The target was a DUF6817 domain-containing protein from Nonomuraea: MTNIDRNAVVQFLEERGTARIKLHHRSLLDHLVGTEQLLRSWGCPDDVAIAGLCHAVYGTDGLVAPLVELADRPKLSALIGDAAESAVHLYGCCDRKFVYPQLGNGAEVTWRDRFTGREWVVDAAELATFTLLTWANALEAAGAGTDGDWSAVSYLFLLTADLVGPQPKQAATEILGVDFAA

The starting design was this 70-residue minibinder: MSIDDLSDEEWSKLKLRVYRQHYLVKKFLIDVKASGKTNYSAEEIEEAKEQQKFLDAIMEKFGDLFPKII

Backbone model:
Amino acid sequence: MTNIDRNAVVQFLEERGTARIKLHHRSLLDHLVGTEQLLRSWGCPDDVAIAGLCHAVYGTDGLVAPLVELADRPKLSALIGDAAESAVHLYGCCDRKFVYPQLGNGAEVTWRDRFTGREWVVDAAELATFTLLTWANALEAAGAGTDGDWSAVSYLFLLTADLVGPQPKQAATEILGVDFAA
Amino acid sequence: MSIDDLSDEEWSKLKLRVYRQHYLVKKFLIDVKASGKTNYSAEEIEEAKEQQKFLDAIMEKFGDLFPKII
Repeated sequence: MTNIDRNAVVQFLEERGTARIKLHHRSLLDHLVGTEQLLRSWGCPDDVAIAGLCHAVYGTDGLVAPLVELADRPKLSALIGDAAESAVHLYGCCDRKFVYPQLGNGAEVTWRDRFTGREWVVDAAELATFTLLTWANALEAAGAGTDGDWSAVSYLFLLTADLVGPQPKQAATEILGVDFAA
Repeated sequence: MSIDDLSDEEWSKLKLRVYRQHYLVKKFLIDVKASGKTNYSAEEIEEAKEQQKFLDAIMEKFGDLFPKII
């Protein structure tokens, strides 16, 4: 496995203006770094943590405009590797109105790419990584005191709890008060 | 007390309680389907189905269930 040059990744994000994009009292870059740090604190491998650092670069469904066009995916893949880039792309292309209702039903999850309309069944590893990115993103924002719909986040966490380990669940309990005991 | 009298904090706590119960009922009914009905009484299964219907109706009142997150 090739080591990812984290300093180069941060420089890339700075060149895209992430330090100047306001997110309440702080920058988008602050949020991206915090998301990466949560993933690392949970023992996630380097490619998952770097995917967290980059999770918003293709934008998100309705909230964040893209910083990297889809035509430039090879440039990001050269910087962070195919595995991390695939996770970032899966996160950014997620048609949330299509995907979220399928979570927690004990069944296969079909993805819909919001850019292309393409649909396919995601594998367990892809879904687990997506879930870790989703939890880290939301918990970073909540822990920073950002205003949000934290009861709806808590429900999403309950539905996906079987996809993450004990460290993310402990963080969700500490930050949001989610009760995972059955 | 009127439902309109709940604070934002009280609303959040109420929603979380409903969400947690809905999750537990959903998980129970998934386990019933996966294991067959022999591990659970017919009364337990029927009670869970009725509770699911009730909680579905309440959650419909909560509006959009999906969080807006980055």

The binder's first helix lay along the target's Ser151, Tyr155, Leu158 and Leu159, with Asn105 and Asp179 also in reach. Its second helix contributed Met59, and its C-terminal loop ran past the target's Tyr100 and Pro101 toward His31, Val64 and Arg96.

All structures and outcomes here were computed, and none was measured experimentally. Each variant was built on and compared with the best design so far, called the reference.

## Variant 1: position 21

For this binder, Gln21 to Arg was predicted to be binding-neutral. Neither side chain, on the first helix, kept a steady contact with the target, so the added positive charge had no evident partner. The reference kept Gln21.

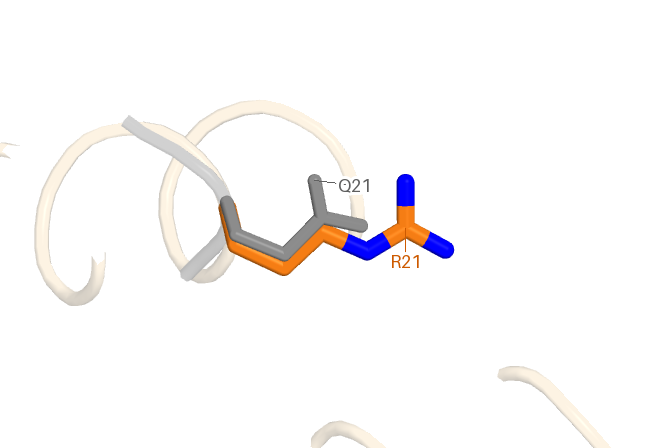
Gln21 to Arg, with the old side chain gray and the new one orange; target residues, blue in these close-ups, are too distant to appear here. Throughout, dashed lines are the polar contacts of just the one model drawn; some don't hold up in repeat predictions, and the text doesn't count them.

## Variant 2: positions 16, 23 and 68

With Leu16 to Tyr, Tyr23 to Glu and Lys68 to Gln, the predicted affinity decreased. Tyr16 rested against the target's Ser154, which leucine had only grazed, and hydrogen-bonded to the backbone of Asp179. The binder's Lys15 also gained a salt bridge to Asp149.

However, Glu23 put a charge against the target's Leu158 in place of an aromatic ring, and Gln68 loosened the loop's contact with the target's Leu63. Those costs may have outweighed the new bonds, and all three changes were dropped.

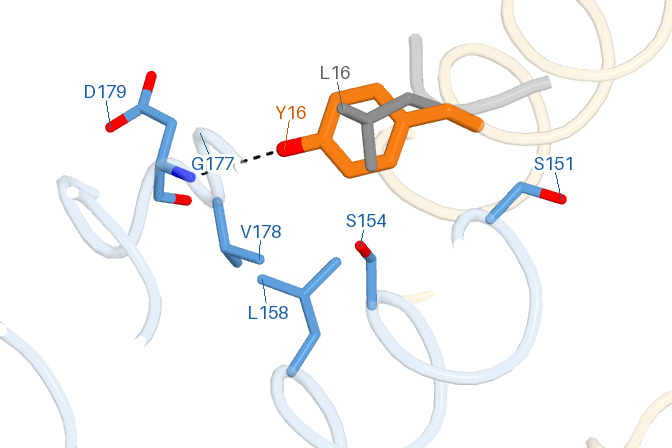
Leu16 to Tyr, near the target's Ser151, Ser154, Leu158 and Asp179.

## Variant 3: position 59

Should the binder carry Met59 to Tyr, the model said, its affinity would fall sharply. Methionine lay against the target's Tyr155. Tyrosine kept that contact and added Tyr100 and Pro101, while the binder's Lys15 paired with Asp149 and its His22 leaned on Tyr155.

These gains did not explain the loss. Possibly the rigid ring fitted less well than a flexible methionine, on a patch that the binder's Phe66 already used. Met59 stayed.

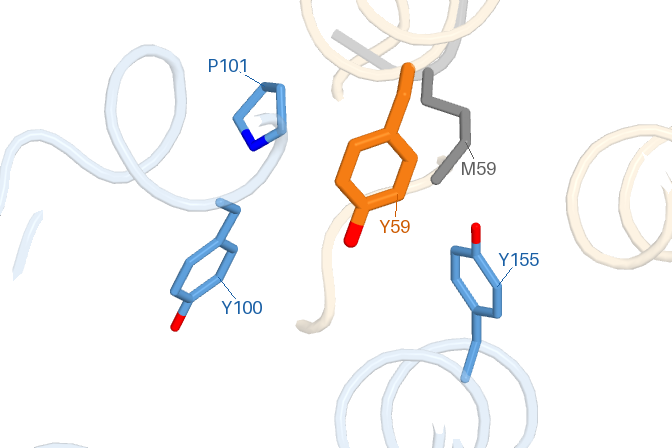
Met59 to Tyr, with the old binder laid onto the new pose, beside the target's Tyr100, Pro101 and Tyr155.

## Variant 4: positions 23 and 69

Tyr23 to His with Ile69 to Gln likely disfavored complex formation, and strongly so. His23 still touched the target's Leu158, and Gln69 kept the backbone hydrogen bond to Arg96 while adding contact with Val153. No lost contact accounted for the result. Both new side chains were more polar, though, and may have been costly to bury against nonpolar neighbors. Neither was kept.

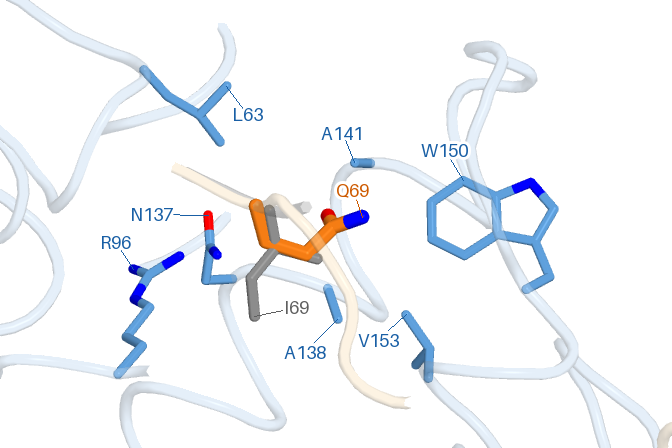
Ile69 to Gln, among target residues including Arg96, Ala138, Trp150 and Val153.

## Variant 5: positions 20 and 65

For this binder, Arg20 to Tyr with Leu65 to Ile was predicted to help binding. Arg20 had made a salt bridge with the target's Asp179 and hydrogen bonds to the backbones of Asp179 and Ala181. Tyr20 gave these up and settled against Leu158. In the loop, Ile65 brushed Ala152 as leucine had, and now Tyr155 too.

Covering a leucine can be worth more than polar bonds that compete with water, which may explain the gain, although neither change was tested alone. Both went into the new reference.

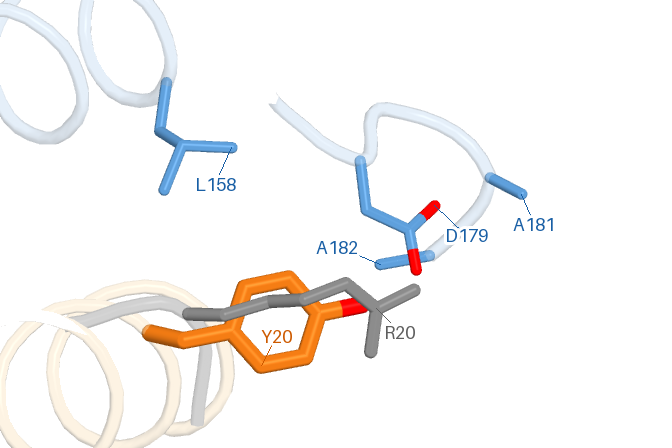
Arg20 to Tyr, near the target's Leu158, Asp179, Ala181 and Ala182.

## Variant 6: positions 19 and 65

The computed affinity of the variant with Tyr19 to His and Ile65 to Arg decreased. His19 kept tyrosine's contacts with the target's Ser151 and Tyr155, added Ala152 and hydrogen-bonded to the Ser151 backbone. Arg65 pressed more closely on Tyr155, as did the binder's His22.

The contacts offered no clear reason for the decline, though a smaller ring at 19 or a charge at 65 may have suited this largely nonpolar face less well. The reference was unchanged.

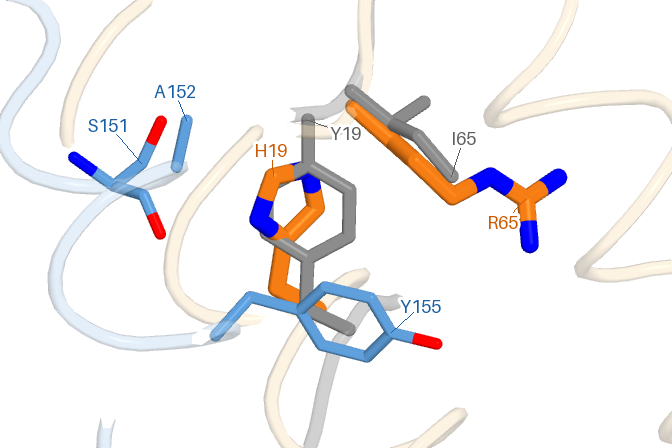
Tyr19 to His and Ile65 to Arg, beside the target's Ser151, Ala152 and Tyr155.

## Variant 7: positions 19, 26 and 67

Combining Tyr19 to Val, Lys26 to Glu and Pro67 to Val was expected to lower affinity steeply. The complex could not be modelled with confidence, so the new contacts were unknown.

In the reference, Tyr19 covered the target's Ser151 and Tyr155, Lys26 hydrogen-bonded to Asn105 and lay across Leu159, and Pro67 sat against Ala152, Val153 and Leu156. Losing the aromatic ring, reversing the charge or freeing the proline's backbone could each have contributed. None was carried forward.

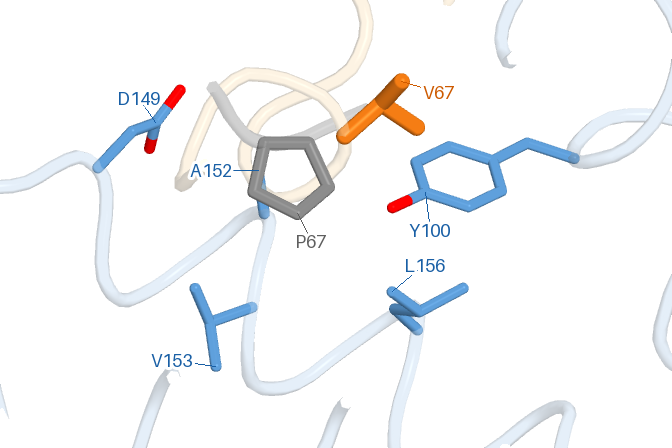
Pro67 to Val, with the variant laid onto the earlier design's pose, near the target's Ala152, Val153 and Leu156.

## Variant 8: position 66

Phe66 to Trp likely favored complex formation. In the reference, this loop phenylalanine touched the target's Tyr100, Pro101, Tyr155 and Leu159. Tryptophan kept them all and reached Leu156, while the binder's Pro67 gained contact with Tyr100. The larger ring probably filled this hydrophobic hollow more completely. As the only change, Trp66 could take the credit, and it joined the reference.

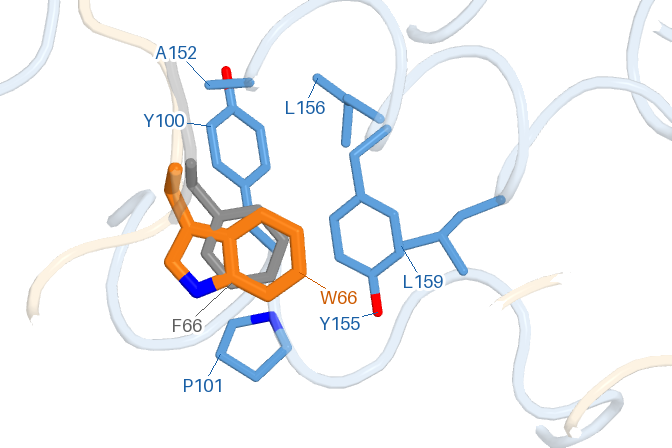
Phe66 to Trp, among the target's Tyr100, Pro101, Tyr155, Leu156 and Leu159.

## Variant 9: position 32

For this binder, Val32 to Ala was binding-neutral in the model. Neither residue, on the first helix, engaged the target steadily, so trimming the side chain removed no contact. The reference retained Val32.

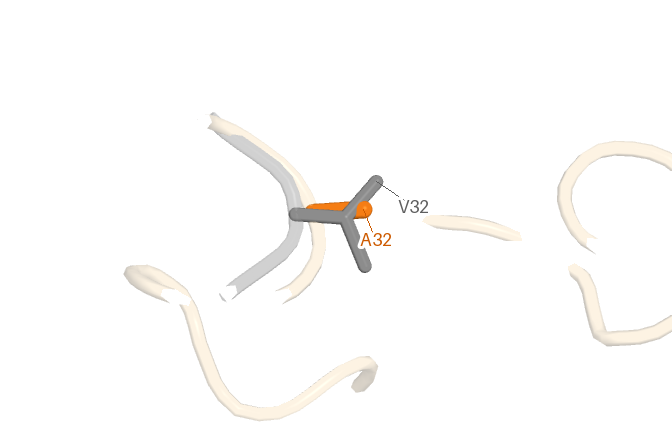
Val32 to Ala, with no target residue close enough to draw.

## Variant 10: positions 15 and 24

With Lys15 to Glu and Leu24 to Ile, the modelled affinity decreased. Lys15 had only skimmed the target's Ser151. Glu15 hydrogen-bonded to it but brought a negative charge close to Asp149. Ile24 lost leucine's contact with Ala182, while the binder's Tyr20 picked up a hydrogen bond to the Asp179 backbone. Charge repulsion, lost packing or both were plausible causes, and the pair was discarded.

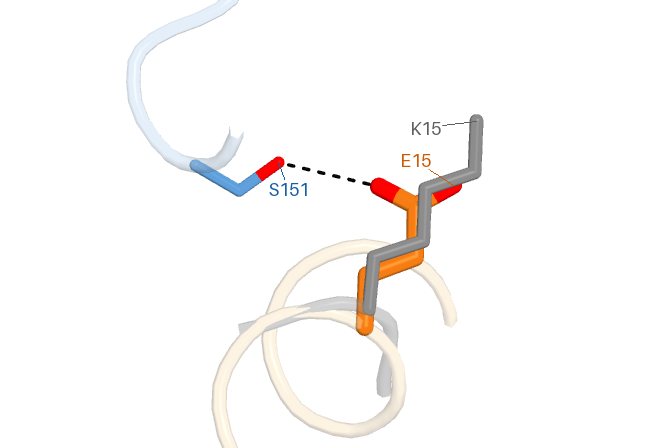
Lys15 to Glu, beside the target's Ser151.

## Variant 11: positions 59, 69 and 70

Should the binder carry Met59 to Leu, Ile69 to Gln and Ile70 to Lys, its affinity was predicted to fall a long way. Leu59 hardly reached the target's Tyr155. Gln69 kept the backbone bond to Arg96 and placed its polar side chain against Ala138, Trp150 and Val153.

Ile70, the binder's last residue, had nestled against the target's Leu23, His31 and Val64, with backbone hydrogen bonds to Thr60, Tyr91 and Arg96. Lys70 retained only Val64 and Thr60. That loss looked the most serious, though it was not isolated. Gains from the binder's Tyr20 to the target's Asp179, and from Lys68 to Leu63, did not compensate. The reference stood.

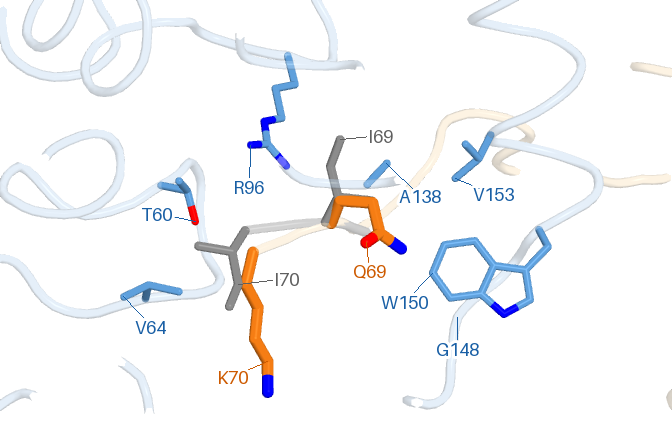
Ile70 to Lys and Ile69 to Gln, near the target's Thr60, Val64, Arg96, Trp150 and Val153.

## Variant 12: position 17

Arg17 to Lys likely left complex formation unaffected. The change preserved the positive charge at a first-helix position where neither residue had a lasting target contact. Arg17 remained.

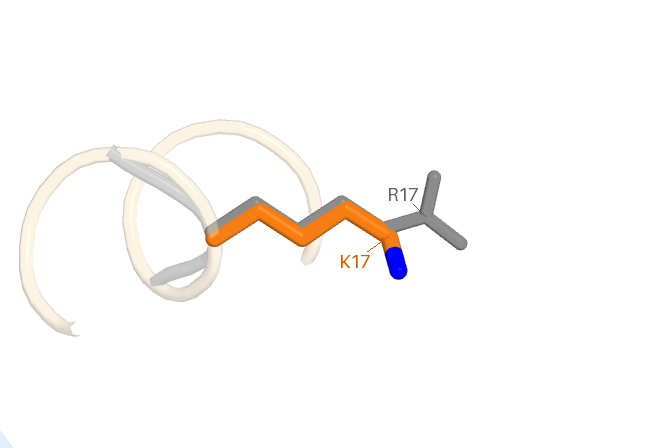
Arg17 to Lys, with no target residue near enough to show.

## Variant 13: positions 19 and 66

For this binder, Tyr19 to His with Trp66 to Leu was computed to hinder binding severely. His19 made the same contacts as in variant 6. Leu66 touched only the target's Lys97 and Tyr100, giving up Pro101, Tyr155, Leu156 and Leu159. The binder's Ile65 also lost Tyr155, although His22 gained packing there and Ile69 reached Ala138.

Together with variant 8, this suggested that the hollow needed a large aromatic ring, though His19 may have shared the blame. Both changes were dropped.

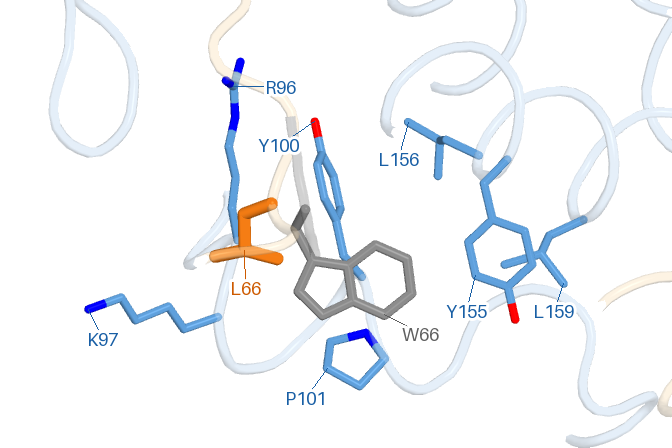
Trp66 to Leu, among the target's Lys97, Tyr100, Pro101, Tyr155, Leu156 and Leu159.

## Variant 14: position 56

The predicted affinity of the Asp56 to Glu variant was maintained. Lengthening this acidic side chain on the second helix still left it without a stable partner on the target. The reference kept Asp56.

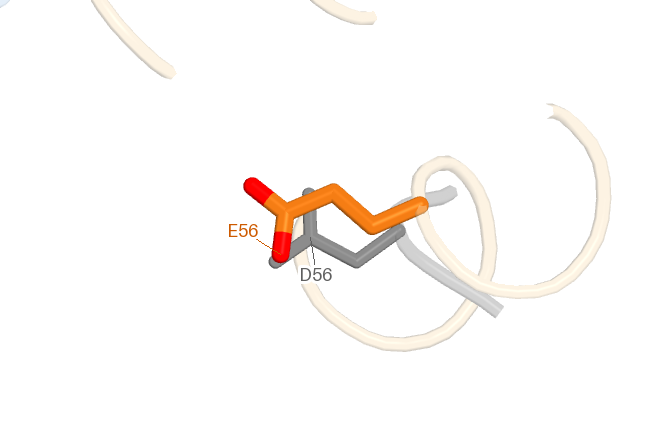
Asp56 to Glu, with no target residue within drawing distance.

## Variant 15: position 68

With Lys68 to Arg, the binder's affinity was expected to hold steady. Lysine had only lightly touched the target's Leu63. Arginine hydrogen-bonded to the backbone of the target's Gly62, but the binder's Ile70 lost its backbone bond to Thr60. The two effects may have cancelled, and Lys68 stayed.

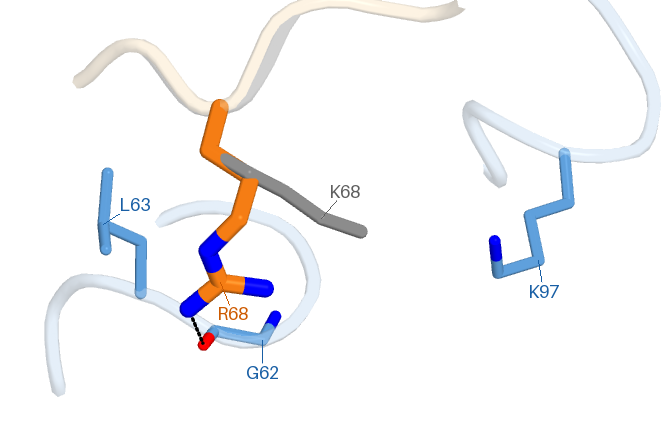
Lys68 to Arg, near the target's Gly62, Leu63 and Lys97.

## Variant 16: positions 30, 32 and 63

Ile30 to Val, Val32 to Ala and Gly63 to Glu together likely favored complex formation. Val30 rested on the target's Asn105 as isoleucine had, and neither Ala32 nor Glu63 made steady contact. Elsewhere, the binder's Lys15 formed a salt bridge with Asp149 and Tyr19 gained Ala152, while Ile65 lost Tyr155.

Ala32 had been neutral alone, which pointed to the other changes or the combination. A small shift in how the binder sat was possible, but the direct contacts did not explain the gain. All three entered the reference.

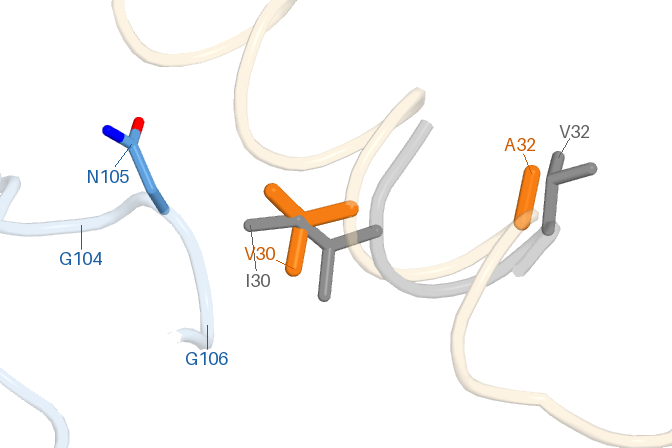
Ile30 to Val and Val32 to Ala, with the target's Gly104, Asn105 and Gly106.

## Variant 17: positions 19 and 70

For this binder, Tyr19 to Arg with Ile70 to Thr was predicted to hinder binding greatly. Arg19 kept contact with the target's Ser151, Ala152 and Tyr155 and added a hydrogen bond to Ser151. Thr70 hydrogen-bonded to His31, His55 and Asn137 and kept Val64, Tyr91 and Arg96, but lost the packing against the target's Leu23 and His31 and the bond to Thr60. The salt bridge from the binder's Lys15 also disappeared.

The new polar bonds apparently could not replace what had been lost. Neither change was adopted.

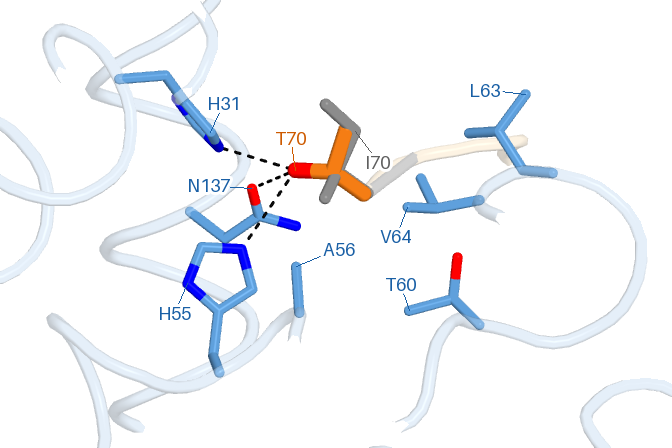
Ile70 to Thr, among the target's His31, His55, Thr60, Val64 and Asn137.

## The final design

The best design was variant 16, which carried Arg20 to Tyr, Ile30 to Val, Val32 to Ala, Gly63 to Glu, Leu65 to Ile and Phe66 to Trp. It was predicted to bind far better than the start, with a confidently modelled interface.

Its sequence was: MSIDDLSDEEWSKLKLRVYYQHYLVKKFLVDAKASGKTNYSAEEIEEAKEQQKFLDAIMEKFEDIWPKII

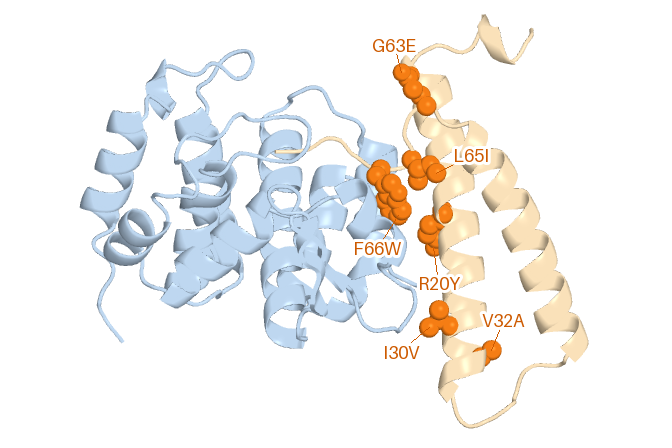
The final complex, with the target pale blue, the binder pale orange and the side chains that differ from the start as orange spheres.

## What the predictions favor

The predictions favored hydrophobic cover of the target's Tyr155 helix and the neighboring Tyr100 and Pro101. The clearest evidence was for a large aromatic at binder position 66, where tryptophan beat phenylalanine, and for methionine over tyrosine at 59. The best design also had Tyr19 over the target's Ser151 to Tyr155, Tyr20 and Tyr23 against Leu158, and Pro67 against Ala152, Val153 and Leu156.

At the binder's tail, the predictions favored isoleucines at 69 and 70, with backbone bonds to the target's Arg96 and the last side chain tucked against Leu23, His31 and Val64. Polar support came from the binder's Lys15 to Asp149, His22 to Tyr155 and Lys26 to Asn105. Binder positions 17, 21, 32, 56 and 68 tolerated the single changes tried.

The things to avoid were an acid near the target's Asp149, a smaller side chain at binder position 66, and polar replacements at 19, 23, 69 or 70, although each of these was tested only alongside other changes. Extra contacts were a poor guide, since several variants gained hydrogen bonds and still lost predicted affinity.